# Mutating a nanobody against a BolA family transcriptional regulator

The target is a BolA family transcriptional regulator: MTKTQEIESRLRDAFAPSELLVRDDSESHRGHSGFQEGGESHFHVVIRSSAFQGQSRLQNHRAVHSALGADLMGRIHALSMDLGA

The starting nanobody, numbered sequentially along its chain: EVQLVESGGGLVQAGGSLRLSCAASGFTFDDYRMDWYRQAPGKQRVVVASILDFEDTHYSNSVKGRFTISRDNAKNTVYLQMNSLKPEDTAVYYCAAIDLYGSIMKPNYWGQGTQVTVSS

Here is the predicted structure of the unmutated complex.
């Protein structure tokens, strides 16, 4: 299972989103100090979910960190997030 | 200036316990996920426990049930209670801080580490 698939699976399980995009942006970061072996080091996610309605930006970021877990997040370098209801 | 200062490491017999502390300064503690990592001789540094909120904790399978991470936001301190220690837990343990507002998933700040040695 790729990291992209792991991220997608955990985000679907946590947020039951109406819109979910998980994009591997690692190629655009080639040669930077954060680049990891085998690609899949930099990701962008777009999540639309009612779970984010009425929540602060910090609460939503915490929820994403919780959904992915420290093990998966420890295996990637960066995750940019576009979160909304 | 950001500082993370670990303490509480040492030599302990298998089956014993240690409690690690990490005092943080120079940033808004509440905005950060706090992790404990460890690095065994010849191995990569890996996360063993993570705390987002007092009740929102995560553990690696190798330490689940034996280690407990906690945080005291009033003291800007994170702890790792390590019980039922095994020789394979021997490592340098690092406190790490990850900005919850940022996109970088690797720690923004690291402590200098504290050695834990578990003898058989």
């Amino acid at each position: 299972m790729t990291k992209t698939q792991e991220i997608e699976s955990r985000l679907r399980d946590a947020f039951a989103p109406s819109e979910l995009l998980v994009r591997d942006d690692s190629e655009s970061h080639r040669g930077h100090s954060g680049f990891q072996e085998g690609g899949e080091s930099h990701f962008h996610v777009v999540i639309r979910s009612s779970a984010f309605q009425g929540q602060s930006r910090l609460q939503n970021h915490r929820a994403v960190h919780s959904a992915l877990g420290a093990d998966l997040m420890g295996r990637i370098h960066a995750l940019s997030m576009d979160l909304g209801a | 200036e950001v500082q993370l200062v670990e303490s509480g490491g040492g030599l302990v017999q298998a089956g014993g316990s240690l409690r690690l502390s990490c005092a943080a300064s120079g940033f808004t503690f509440d905005d950060y996920r706090m992790d404990w990592y460890r690095q065994a001789p010849g191995k990569q540094r890996v996360v063993v426990a993570s705390i987002l909120d007092f009740e929102d904790t995560h553990y690696s399978n190798s330490v689940k049930g034996r280690f407990t991470i906690s945080r005291d936001n009033a003291k800007n301190t994170v702890y790792l209670q390590m019980n039922s220690l095994k020789p394979e837990d021997t490592a340098v343990y690092y406190c790490a801080a990850i900005d919850l507002y940022g996109s970088i998933m690797k720690p923004n700040y690291w402590g200098q580490g504290t050695q834990v040695t578990v003898s058989s």

The structures and binding outcomes described here are computed predictions, not measurements.

## M105→F

The binder's M105, in CDR3, lies against target H65, M73 and I76 through L79, and its backbone pairs with that of H77. Is phenylalanine here a neutral change? No, it is predicted to be detrimental, so the starting design remains the parent. The mutant cannot be placed reliably on the target. A rigid ring may fit poorly where methionine can bend.

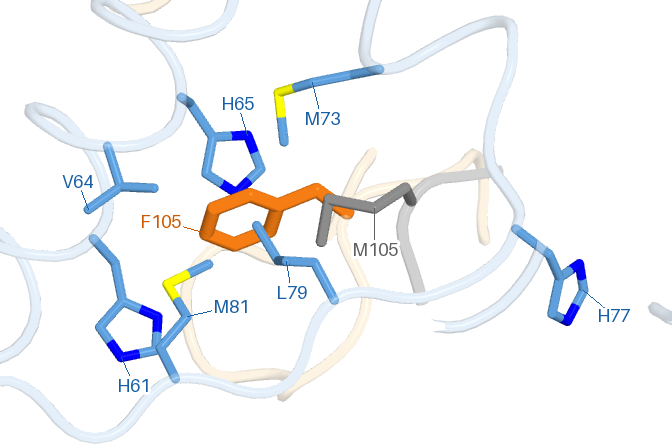
M105→F is overlaid on the parent's pose, with the old side chain gray, the new one orange and target residues, including H65, M73 and L79, blue. Dashes in these pictures mark polar contacts in a single prediction; the text goes by what most predictions agree on, which may be fewer bonds.

## D56→H/I104→W

In the binder, D56 of CDR2 hydrogen-bonds to target S66, and I104 of CDR3 rests on target H77. Do histidine and tryptophan leave binding better or worse? Far worse, by prediction, and with no dependable docking. A lost hydrogen bond or excess bulk could each be responsible.

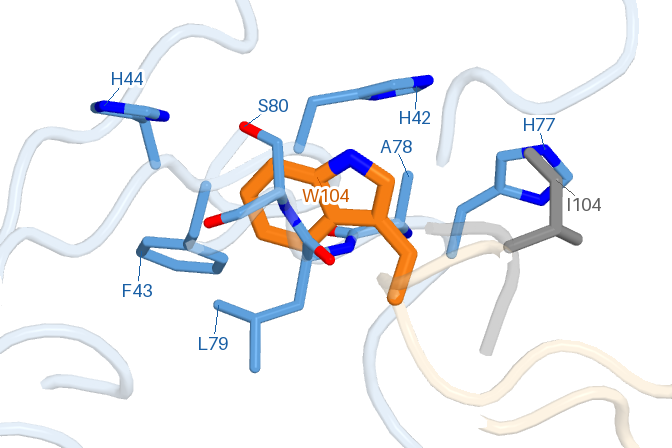
I104→W is overlaid on the parent's pose near target H77, A78 and S80.

## Y101→L/M105→I

The binder's Y101, in CDR3, touches target R57 and L58 and bonds to R57 through its backbone, while M105 occupies the patch around target M73. If you can afford only improvements, does putting leucine at 101 and isoleucine at 105 qualify? It does: predicted binding rises sharply, and this mutant becomes the parent.

L101 keeps the tyrosine's contacts, and I105 keeps the methionine's except for packing against target H77. So small a difference does not explain the gain. The stiffer isoleucine may suit this largely hydrophobic patch, but neither mutation can be credited alone.

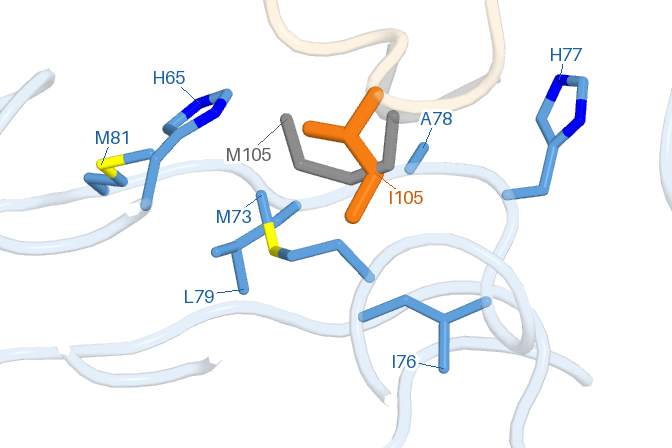
M105→I is shown with target H65, M73, I76 and L79.

## R33→F/D53→Y

The binder's R33, in CDR1, hydrogen-bonds to target H65, and D53, in CDR2, lies against target R62. Is binding impaired by making both aromatic? Yes, severely in the prediction, which finds no convincing complex. Phenylalanine cannot supply arginine's hydrogen bond, and tyrosine removes a negative charge beside R62, so either could matter.

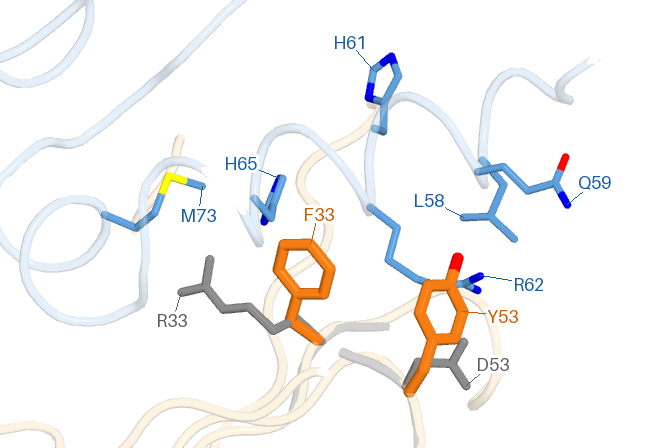
R33→F/D53→Y is overlaid on the parent's pose near target R62, H65 and M73.

## L100→S/I105→S

In CDR3, L100 contacts target L58 and H65 and bonds to H61 through its backbone, while I105 covers the patch around target M73 and L79. Is serine at both positions neutral? No, it is computed to be highly detrimental, and the binder's placement becomes uncertain. Two small polar residues probably leave too little hydrophobic surface to bury.

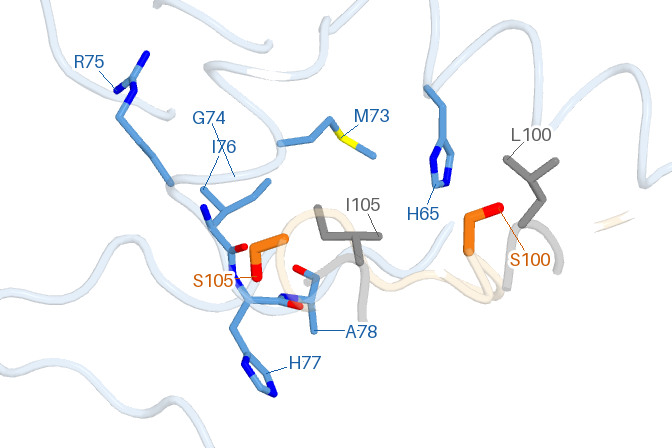
L100→S/I105→S is overlaid on the parent's pose near target H65, M73 and I76.

## L101→W/I105→R

The binder's L101 touches target R57 and L58, and I105 sits among mostly nonpolar target side chains. Is binding better or worse with tryptophan and arginine in their places? It is predicted to be much worse, with no trustworthy structure to inspect. Burying a charge at 105 is a plausible cost, though the large ring at 101 may contribute.

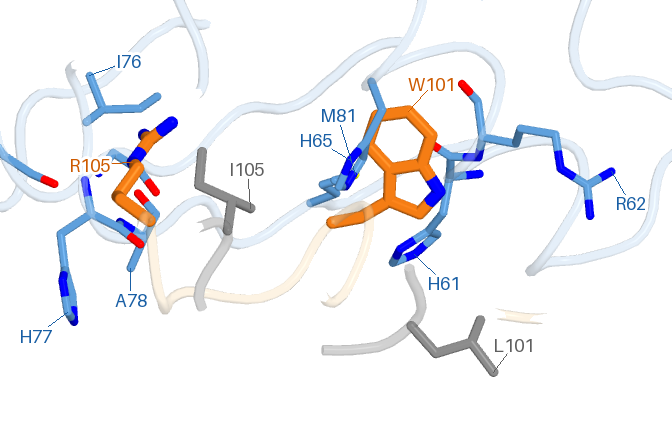
L101→W/I105→R is overlaid on the parent's pose near target H61, H65, I76 and M81.

## I98→L/L100→H

In CDR3, I98 only grazes target H65, whereas L100 presses against both H65 and target L58. On a budget reserved for gains, do leucine at 98 and histidine at 100 earn a place? They don't: modelled binding falls steeply, and the docking is unresolved. A polar ring may replace L100 poorly, or altered branching at 98 may disturb the loop.

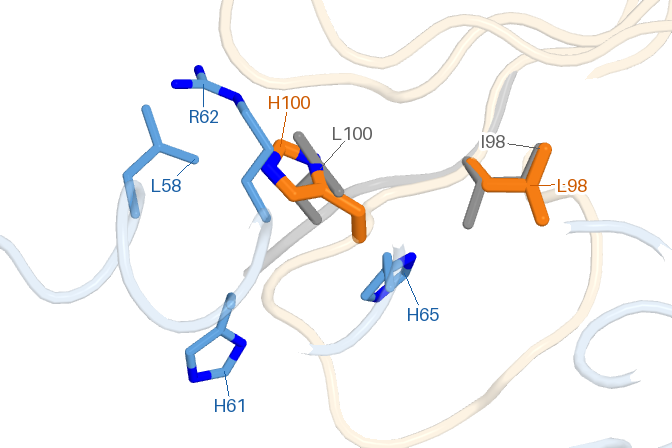
I98→L/L100→H is overlaid on the parent's pose near target L58, H61, R62 and H65.

## L52→F/H58→Y

In CDR2, L52 lies along the target helix at R62, H65 and S66, and the binder's H58 meets target S66 and G69. Do phenylalanine and tyrosine impair binding? Yes, the expected loss is large. The new contacts are uncertain, but both side chains grow, and there may be too little room against the helix.

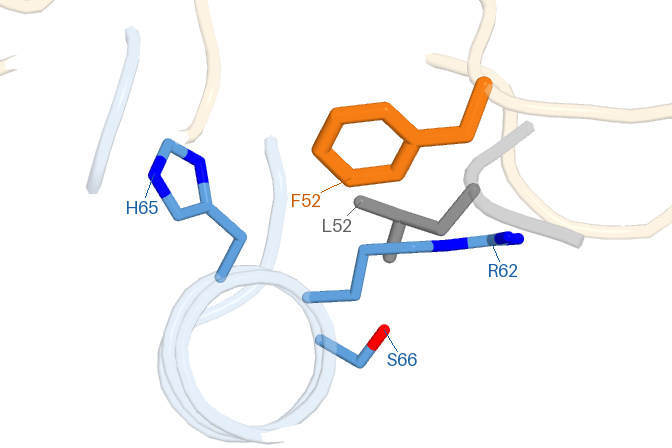
L52→F is shown with target R62, H65 and S66.

## L100→W/I105→V

The binder's L100 and I105 both touch target H65, with the first also reaching target L58 and the second M73. Is it neutral to swap in tryptophan and valine, which are still hydrophobic? No, the prediction is strongly unfavorable and settles on no clear arrangement. Size probably matters too: tryptophan could crowd its site, and valine could leave a gap.

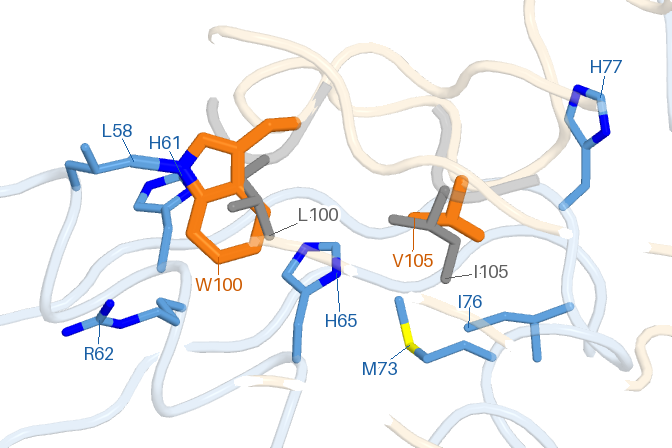
L100→W/I105→V is shown with target L58, H65 and M73.

## G102→S

The binder's G102, in CDR3, makes only glancing contact with target L79. Does serine leave binding better or worse? Worse, according to the model, so the parent stays. S102 hardly reaches L79 either, and the binder's I105 loses its contact with target H65. In this parent, adding a side chain may nudge the loop out of position.

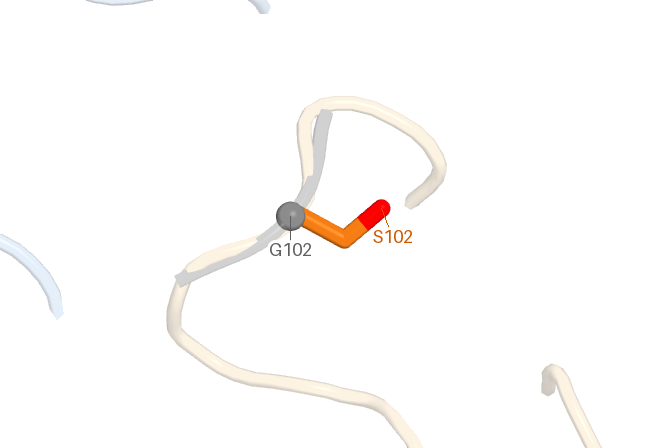
G102→S is shown with no target residue near enough to draw.

## L52→Q

The binder's L52 rests on three polar target residues, R62, H65 and S66, and its backbone bonds to R62. If only stronger binders are worth making, does glutamine qualify? It does: predicted binding goes up, and the mutant becomes the parent.

Q52 keeps the backbone bond and adds hydrogen bonds to target S66 and to both the side chain and backbone of R62. Its amide likely suits this polar stretch of helix better than leucine does. Elsewhere, framework V47 gains contact with target G74, and the backbone of G102 bonds to target H61. The binder's S103 switches its backbone pairing from target L79 to M81, while I105 loses its packing with target I76 and its backbone bond to H77.

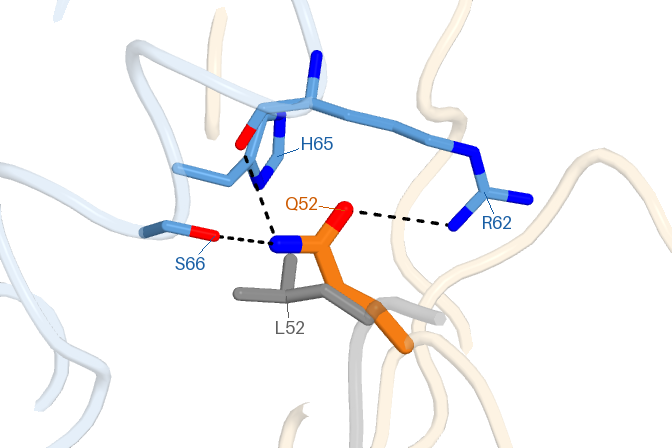
L52→Q is shown with target R62, H65 and S66.

## S103→T

The binder's S103, in CDR3, pairs backbone to backbone with M81 on a target strand. Is binding impaired by threonine's extra methyl group? Yes, and the computed drop is large.

T103 pairs with target L79 instead and touches S80. The binder's R33, S50 and Q52 gain packing, but Q52 loses its bond to the backbone of target R62, G102 its bond to target H61, and V47 its contact with target G74. The branched side chain seems to shift the strand pairing, undoing much of the parent's arrangement.

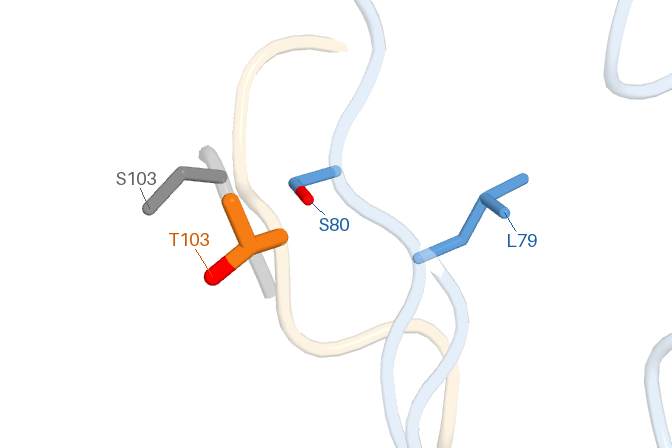
S103→T is shown near target L79 and S80, with the parent overlaid on the mutant's pose.

## R33→H/G102→D

The binder's R33 hydrogen-bonds to target H65, and the backbone of G102 to target H61. Are histidine and aspartate neutral replacements? No, they are predicted to be very harmful, leaving no credible bound structure. Histidine may be too short to reach H65, or aspartate may be awkward within the loop.

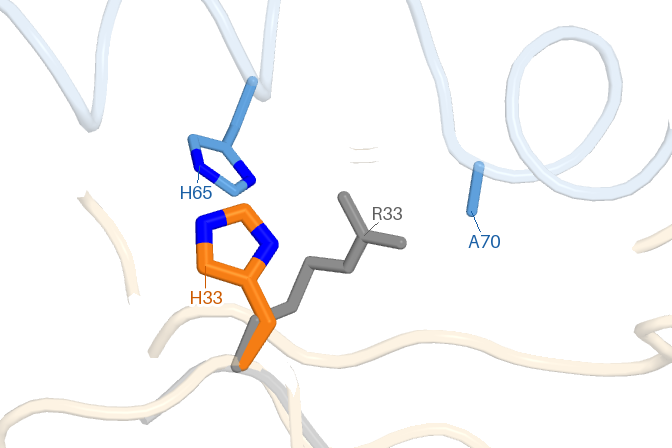
R33→H is overlaid on the parent's pose near target H65 and A70.

## H58→K/L100→T

The binder's H58 touches target G69, while L100 nestles among target L58, R62 and H65. With lysine at 58 and threonine at 100, does the mutant hold the target more or less tightly than the parent does? It is predicted to bind far less tightly, and its position on the target is in doubt. Threonine probably fills less of the leucine's site, although the new charge at 58 could also hurt.

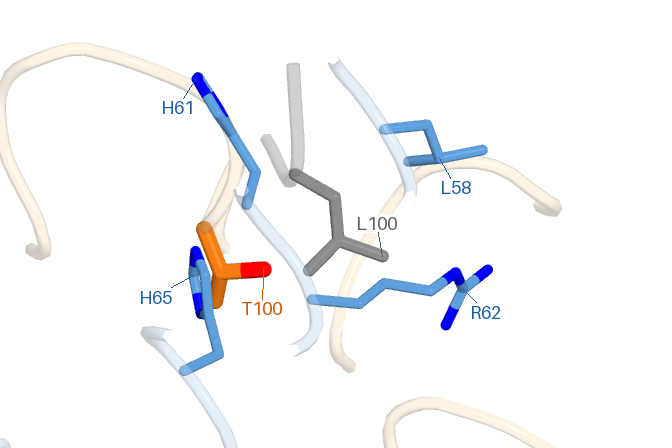
L100→T is overlaid on the parent's pose near target L58, H61, R62 and H65.

## L101→D/I104→G

The binder's L101 leans on target R57 and L58, and I104 now lies against target S80. With funds only for improvements, would you order aspartate at 101 and glycine at 104? You would pass: expected binding drops sharply, and no reliable complex emerges. Aspartate may pack poorly despite the nearby positive charge of R57, and glycine may loosen the segment that pairs with the target strand.

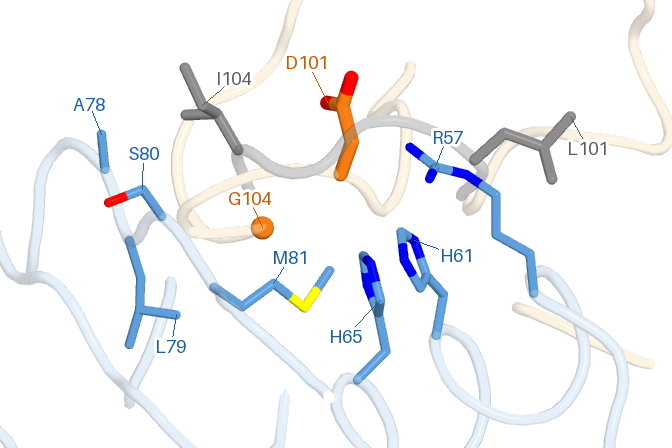
L101→D/I104→G is overlaid on the parent's pose near target R57, H61, L79 and S80.

## L101→Y/G102→S

The binder's L101 contacts target R57 and L58, and the backbones of L101 and G102 bond to target R57 and H61, respectively. Is binding impaired by restoring tyrosine and placing serine beside it? Not at all: it is predicted to be enhanced, and this mutant becomes the parent.

Y101 touches target L58, and its backbone bonds to both R57 and H61. S102 retains the bond to H61, while Q52 loses the bond from its own backbone to target R62. Serine alone is unfavorable in an earlier parent, so its effect may depend on Q52 or Y101, or the tyrosine may simply outweigh it.

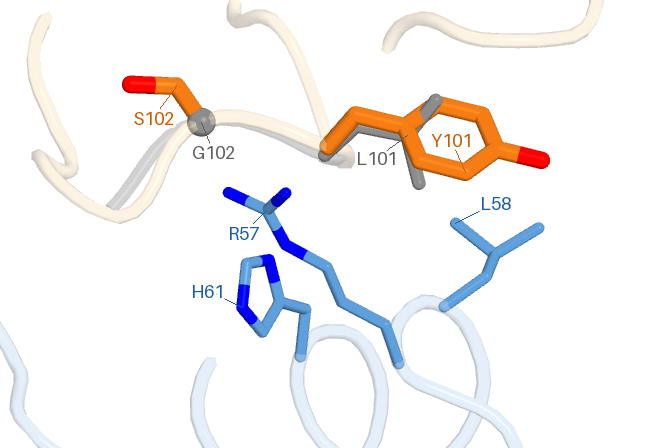
L101→Y/G102→S is shown with target R57, L58 and H61.

## I105→W

The binder's I105 now sits against target H65, M73 and M81, pairing its backbone with that of L79. Is tryptophan a neutral change? No, it is predicted to be very detrimental, and how the mutant docks is unclear. As with phenylalanine, an aromatic side chain is probably too bulky for this site.

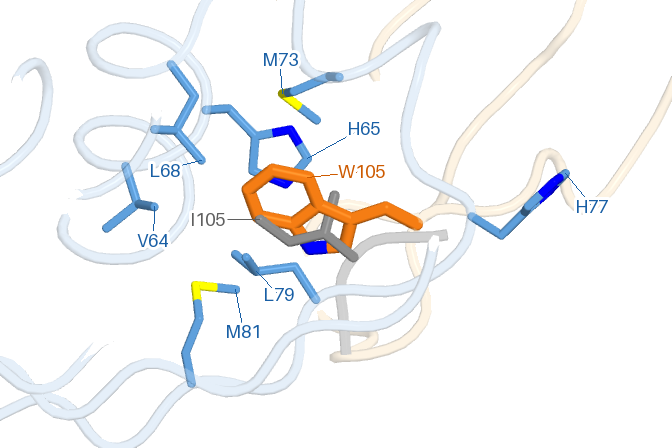
I105→W is shown with target H65, M73, L79 and M81.

## What the target wants from a binder

The best design is the L101→Y/G102→S mutant, which differs from the start by L52→Q/G102→S/M105→I. It is predicted to bind far better than the start, and its interface is modelled with confidence.

Its sequence is: EVQLVESGGGLVQAGGSLRLSCAASGFTFDDYRMDWYRQAPGKQRVVVASIQDFEDTHYSNSVKGRFTISRDNAKNTVYLQMNSLKPEDTAVYYCAAIDLYSSIIKPNYWGQGTQVTVSS

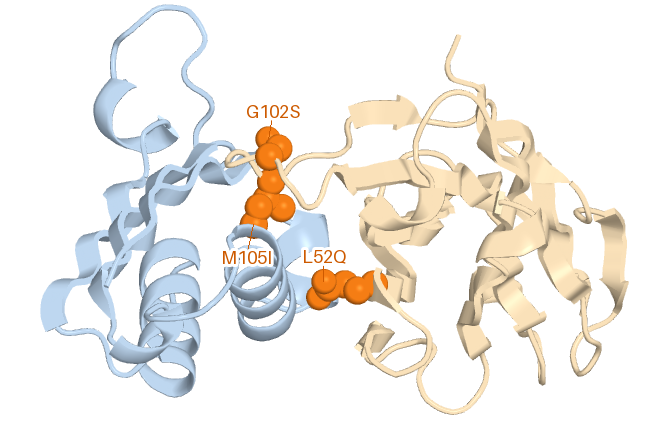
The whole complex shows the target in pale blue and the binder in pale orange, with side chains that differ from the start as orange spheres.

The predictions favor a CDR3 with medium-sized aliphatic side chains at two positions: leucine at 100, against target L58, R62 and H65, and isoleucine at 105, against target H65, M73 and M81. The loop's backbone also carries the interface, with 101 and 102 bonding to target R57 and H61, and 103 and 105 pairing with the target strand. Tyrosine or leucine can serve at 101, serine is preferred to threonine at 103, and serine at 102 is favored only alongside Q52 and Y101.

Along the target helix, the predictions favor hydrogen-bonding partners: glutamine at 52 for target R62 and S66, with the binder's R33 and D56 retained for target H65 and S66.

They argue most directly against aromatic rings at 105 and threonine at 103. Polar residues at 100 or 105, tryptophan at 100, added bulk at 52 and 58, and replacements for R33 or I104 also look best avoided, though that evidence comes only from paired mutations.